The target is an MPN domain-containing protein from Sphingomonas.

Target sequence: MIRTRQDALALFAGLDRDGGEAMGIAYLGSERMLLGLRHVAGHSDSVTVPVARIARDAILLGAGAVLIAHNHPDGDTRPSAADLALTRRLAQGLAALDVMLLDHLILGGGEVLSLREQGML

Starting nanobody, numbered sequentially along the chain: EVQLVESGGGLVQPGGSLRLSCAASGFTFSDYAMSWVRQAPGKGLEWIGTIYITGSTFYNPSLKSLVTISRDNSKNTLYLQMNSLRAEDTATYYCAALYLGGDIYDDDYGDYWGQGTTVTVSS

Co-folded model of the target and the binder:
Amino acid sequence: MIRTRQDALALFAGLDRDGGEAMGIAYLGSERMLLGLRHVAGHSDSVTVPVARIARDAILLGAGAVLIAHNHPDGDTRPSAADLALTRRLAQGLAALDVMLLDHLILGGGEVLSLREQGML
Amino acid sequence: EVQLVESGGGLVQPGGSLRLSCAASGFTFSDYAMSWVRQAPGKGLEWIGTIYITGSTFYNPSLKSLVTISRDNSKNTLYLQMNSLRAEDTATYYCAALYLGGDIYDDDYGDYWGQGTTVTVSS
Repeated sequence: MIRTRQDALALFAGLDRDGGEAMGIAYLGSERMLLGLRHVAGHSDSVTVPVARIARDAILLGAGAVLIAHNHPDGDTRPSAADLALTRRLAQGLAALDVMLLDHLILGGGEVLSLREQGML
Repeated sequence: EVQLVESGGGLVQPGGSLRLSCAASGFTFSDYAMSWVRQAPGKGLEWIGTIYITGSTFYNPSLKSLVTISRDNSKNTLYLQMNSLRAEDTATYYCAALYLGGDIYDDDYGDYWGQGTTVTVSS
């Protein structure tokens, strides 16, 4: 069950391996069981998220919820305008399929910011 | 060319059993998670279950007691055993392949779907 900073850090521990921004996508089943984990490598700055591919994964894995996280290499966990727009777009697309975007976590310098806890999701 | 071809559908009486097959070609079958999904007439897609490359299976809780998913990597074939069939199990049944080892943008490892096979449960 992914409810703590430690859970999030452990689940997404590999996001910073290339030194740039990257995103992790966790597909969650009943009782938040991990059904699959995908990496989205960033090559420039913000991560472009293919909502349709995430939705297909969720359908094929039977996931009722999706959790995403990305790292900010500079350690600043504040969400950008692009992060907020991405979160909103993904949540709306998944909701149409009865899949909940559980949260969007921003990782930086050992810290975790939850967009849901900030009221931004 | 990637192909997933379902077979074994047809007319079956209530209470009966049916085994569907999904023959795969054009990709490395043993590297893919495989799912069964169905669509009843006029309804949305309903996930039945997924079998992972490890052989572990996960099922829709509402169907768990009625279905069994298995795979034979030597035959590149996925199976769905369905028992105690009811009228509400009438649907088109699809197999799908999902690669979980790659980046989500890796088009060489995309998801694949079959054309579906129709099961009709009727007296």

All structures and outcomes here are computed, so each verdict reflects a predicted interface and no measured affinity.

What happens with T54→S in the binder's CDR2? The predicted effect is neutral, and the starting design remains the incumbent. Neither residue holds a contact with the target, so the lost methyl group seems to matter little. Elsewhere, binder Y109 settles against target R38 and R53.

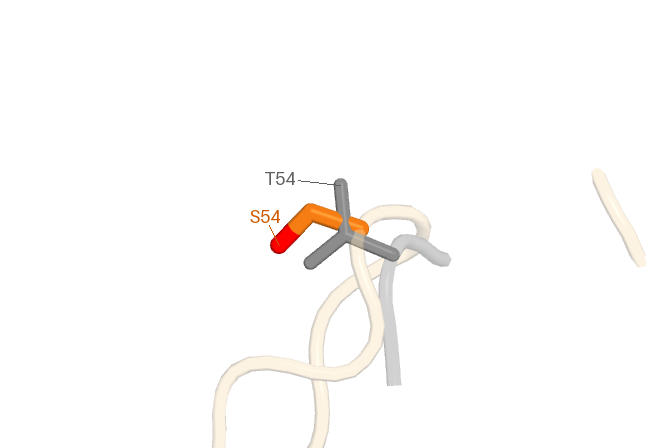
T54→S has no target residue near enough to draw; close-ups show the old side chain in gray, the new in orange and target residues in blue. Here and below, any dashes link polar atoms that lie close in one sampled model; a bond that most other predictions lack is treated as absent in the text.

How do A96→G and D103→K fare together in CDR3? The calculation favors the pair, and both are carried forward. G96 largely gives up alanine's contact with target L60. K103 trades aspartate's hydrogen bond to the target A41 backbone for packing on A41 and a salt bridge with target D18, while binder I104 gains a backbone bond to A41. The new charge pair is a plausible cause, but neither mutation is tested alone.

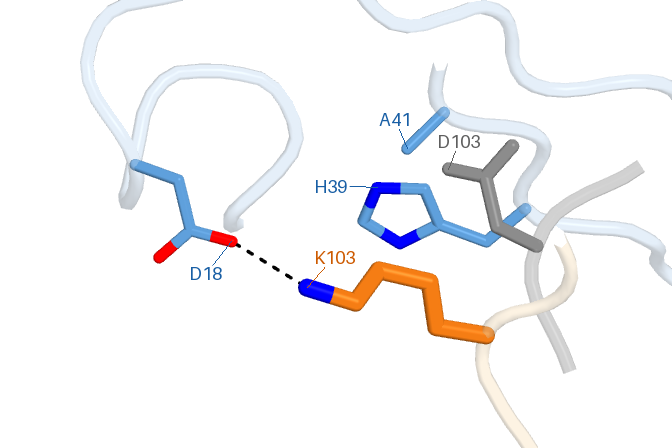
D103→K is shown with target D18, H39 and A41, the old binder laid onto the new pose.

What does Y52→W do in CDR2? It is strongly disfavored. Tyrosine rests on target L35 and hydrogen-bonds to its backbone. Tryptophan touches target L35 and L61 but loses that bond, suggesting that a larger ring cannot replace a well-placed hydroxyl.

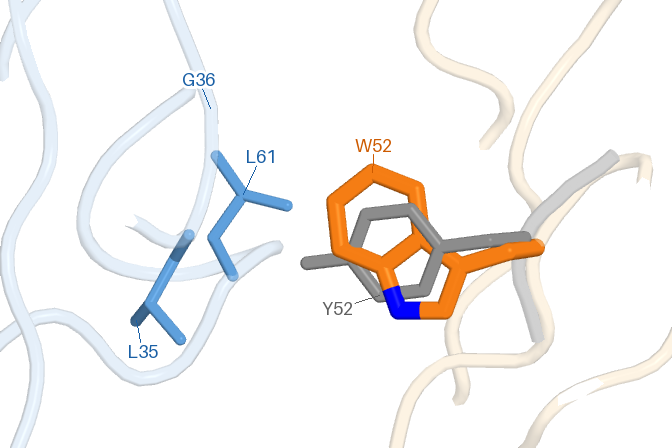
Y52→W is shown with target L35, G36 and L61.

How does the calculation treat L100→I in CDR3? The predicted effect is strongly negative. Leucine lies against G36 and R38 on a target strand. Isoleucine branches nearer the backbone and may fit poorly there, but this design cannot be placed reliably on the target, so that is a guess.

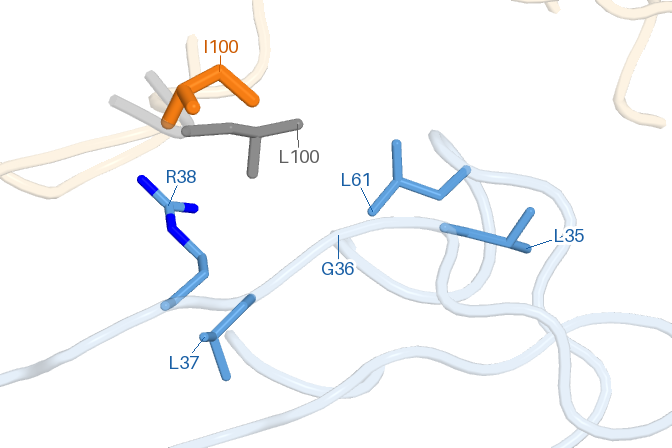
L100→I is laid onto the incumbent's pose, beside target L35 through R38 and L61.

What about Y105→S, further along CDR3? This mutation is predicted to be very harmful. The tyrosine covers target A41 and H43, and serine offers far less surface. The missing ring may be responsible, though the model gives no trustworthy arrangement from which to read new contacts.

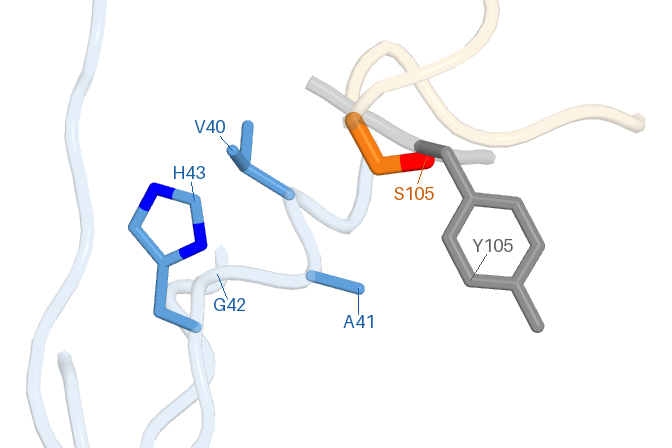
Y105→S is shown with target V40, A41, G42 and H43.

What follows from F58→T in CDR2? The predicted effect is positive, and this design becomes the incumbent. Neither the outgoing phenylalanine nor the threonine keeps a steady hold on the target. Binder framework residue V37 gains a contact with target I59, but nothing at the mutated site explains the result.

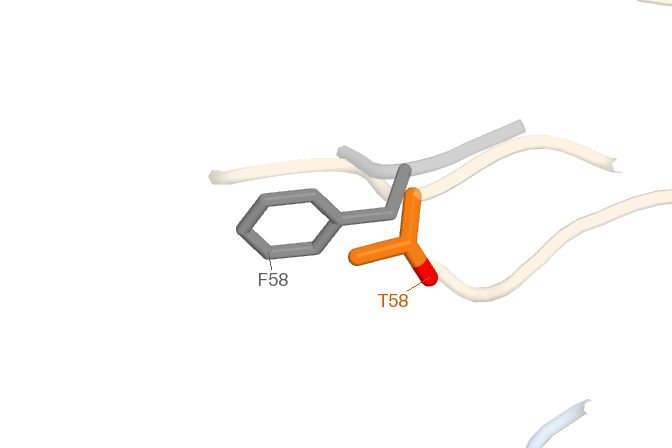
F58→T is shown with no target residue close enough to draw.

How does Y105→F compare? It is predicted to be harmless but no improvement, so tyrosine stays. The ring leaves target A41 and H43 for I25, V40, P50 and R53, a largely nonpolar patch that suits phenylalanine. Set beside the serine design, this suggests that the ring matters more than the hydroxyl.

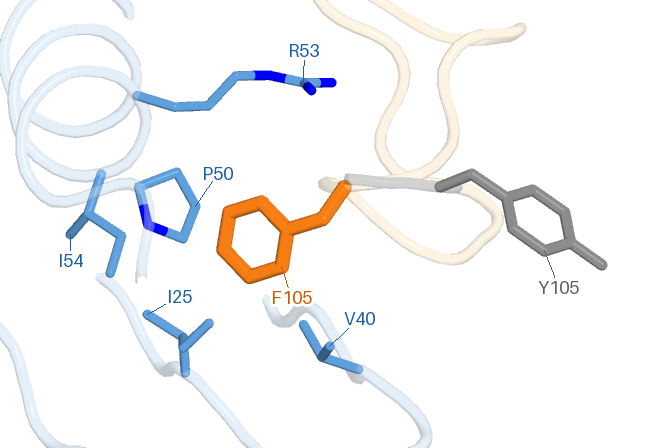
Y105→F is shown with target I25, V40, P50, R53 and I54, the old binder laid onto the new pose.

What if CDR3 takes both Y99→R and Y109→L? The calculation is indifferent, and neither is kept. Both positions still hydrogen-bond to target R38 through their backbones, which may explain the tolerance. L109 also retains tyrosine's packing on target V40 and R53, though it no longer reaches V49 and P50.

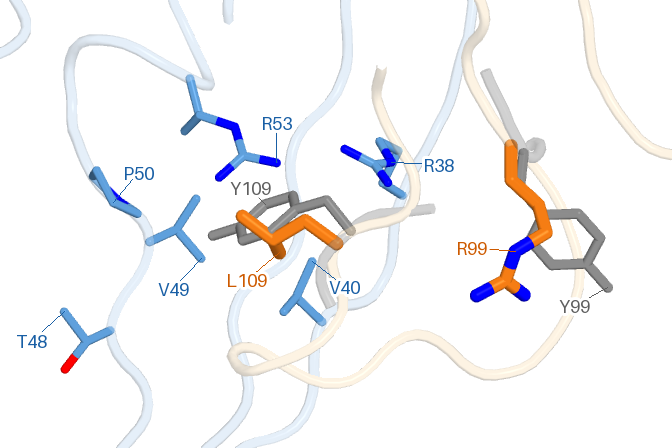
Y99→R and Y109→L are shown with target R38, V40, T48, V49, P50 and R53.

Where does Y52→L leave the design? It is heavily disfavored by the calculation. Leucine loses both the hydrogen bond to the target L35 backbone and the packing on L35 and L61. A larger and a smaller replacement have now each lost that bond, which strengthens the case for tyrosine's reach and hydroxyl.

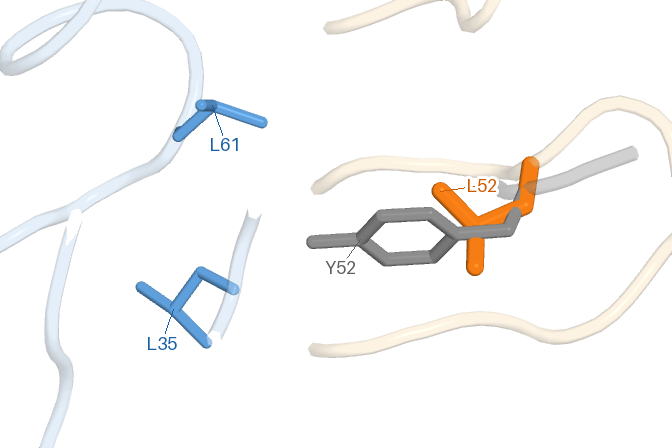
Y52→L is shown with target L35 and L61.

What comes of combining Y99→W with Y105→F? The pair is predicted to be very harmful. In the incumbent, Y99 bonds through its backbone to target R38 and Y105 touches A41 and H43; the new design's placement is too uncertain to compare. Since Y105→F alone is neutral, suspicion falls on the bulky tryptophan, by itself or in this combination.

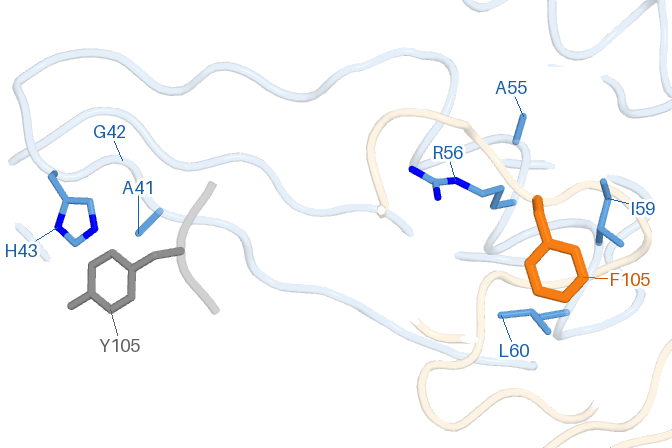
Y105→F is shown with the variant laid onto the incumbent's pose, among target residues including A41, H43, R56 and L60.

What is the effect of S35→F in CDR1? The prediction is strongly negative. Serine both touches target L60 and hydrogen-bonds to its backbone, whereas phenylalanine only touches it. Binder V37 also loses target I59 and L60, and binder L45 loses I59, as though the ring pries the framework away from the target helix.

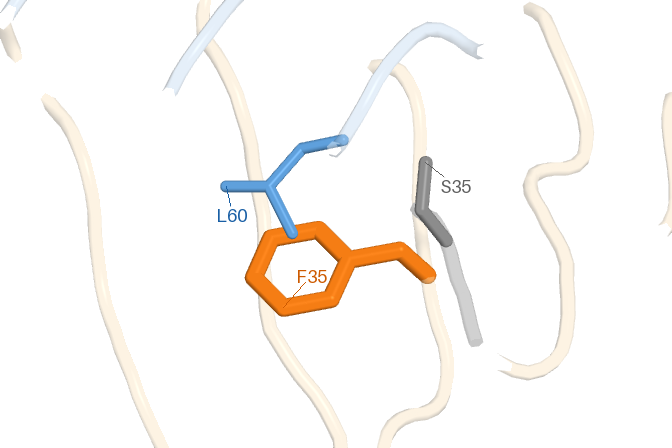
S35→F is shown with target L60.

How does G110→K fare in CDR3? It is predicted to be helpful and joins the incumbent. Glycine and lysine alike only graze target R38, so the contacts do not explain the gain. Replacing glycine could restrain the loop, but that is conjecture.

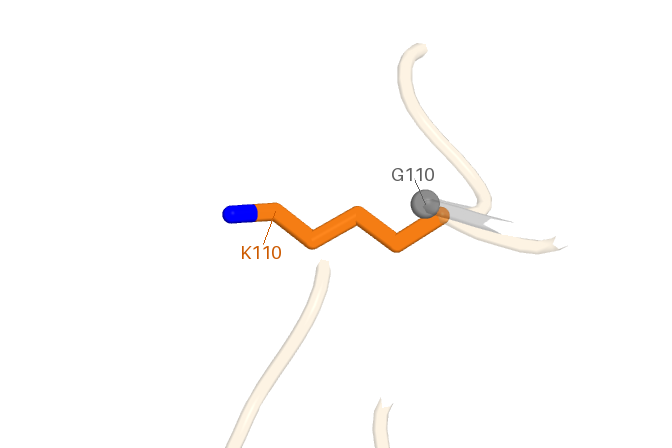
G110→K is shown with no target residue within drawing distance.

What happens when CDR3 carries I104→L? The calculation disfavors it. The backbone hydrogen bonds with target H39 and A41 survive, but the side chain no longer rests on V40. Binder D111 also loses its salt bridge with target R53. Isoleucine's shape appears to suit this strand better than that of its isomer.

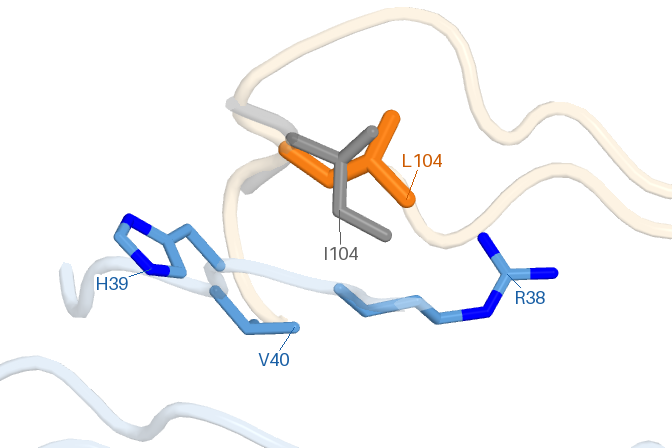
I104→L is shown with target R38, H39 and V40.

And G102→I, in the same loop? The predicted effect is strongly negative. Glycine only brushes target H39, while isoleucine packs against it and adds a backbone hydrogen bond. However, binder K103 loses its packing on H39 and A41, and binder Y109 exchanges its bond to target R38 for bonds to R53 and D57. The local gain may come at the expense of the loop's overall fit.

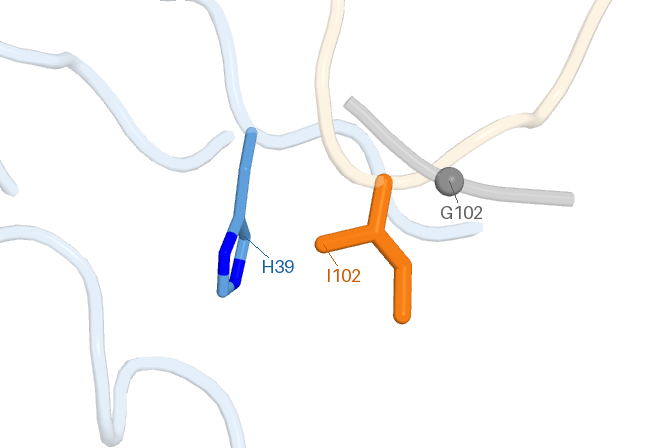
G102→I is shown with target H39.

What do G102→N and I104→V do together? They are predicted to be harmful. N102 adds a backbone bond with target H39, and V104 keeps isoleucine's backbone bonds and its contact with target V40. Yet binder Y109 loses its bond to target R38, and binder D111 its salt bridge with R53. The loop may have shifted, but the cost cannot be assigned to either mutation.

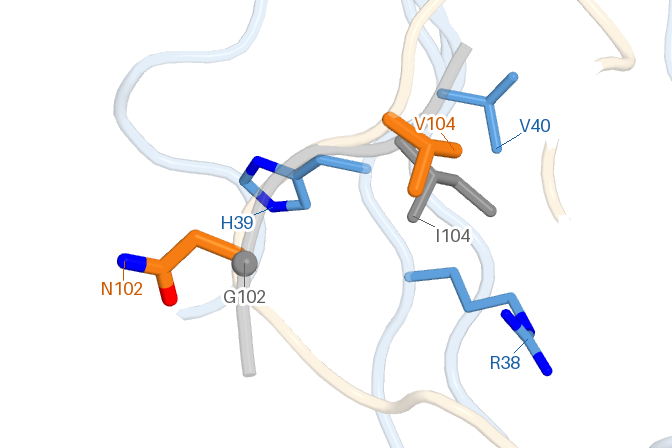
G102→N and I104→V are shown with target R38, H39 and V40.

How is I104→N judged? It is strongly disfavored. Asparagine keeps the backbone bond with target H39 but loses the one with A41, along with the packing on V40. A polar amide is probably a poor partner for that valine.

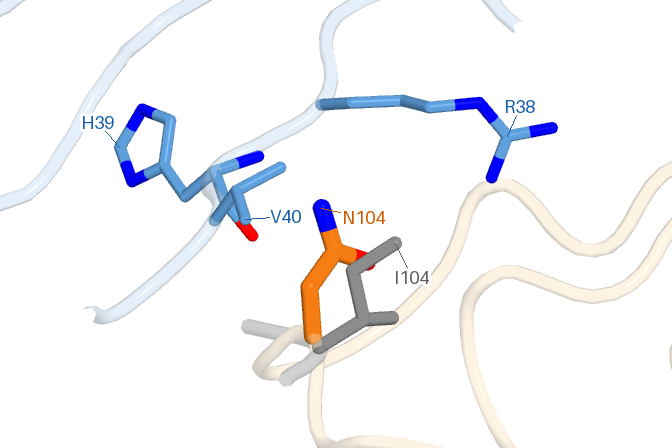
I104→N is shown with target R38, H39 and V40.

The best design overall carries A96→G, D103→K, F58→T and G110→K. The calculation strongly favors it over the start and models its interface with confidence.

Final sequence: EVQLVESGGGLVQPGGSLRLSCAASGFTFSDYAMSWVRQAPGKGLEWIGTIYITGSTTYNPSLKSLVTISRDNSKNTLYLQMNSLRAEDTATYYCGALYLGGKIYDDDYKDYWGQGTTVTVSS

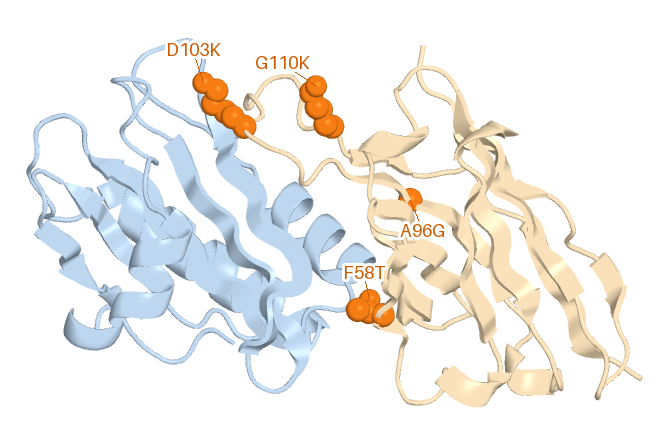
The final complex shows the target in pale blue and the binder in pale orange, with side chains that differ from the start as orange spheres.

The predictions favor a binder that holds two parts of this target. One is the helix end around target I59, L60 and L61. Binder V37, L45, W47, L98 and W113 supply nonpolar surface there, while S35, W47 and T50 hydrogen-bond to the L60 backbone. Binder position 35 appears to need a small polar side chain. Nearby, position 52 favors tyrosine, which bonds to the backbone of target L35.

The other is the target strand from G36 to A41, which CDR3 engages through backbone hydrogen bonds at binder positions 99, 104, 106 and 109. The predictions favor leucine at 100, glycine at 102, isoleucine at 104 against target V40, and an aromatic ring at 105. Binder K103, favored together with G96, pairs with target D18, and binder D111 pairs with target R53. Threonine at 58 and lysine at 110 are also favored, without a clear contact to explain why.

The predictions argue against a bulky ring at binder position 35, losing the hydrogen bond at 52, a polar side chain at 104, a small one at 105 and probably tryptophan at 99. Even exchanging leucine and isoleucine at 100 or 104 is disfavored, and an added contact, as at 102, can accompany a worse prediction when the rest of the loop loses its own.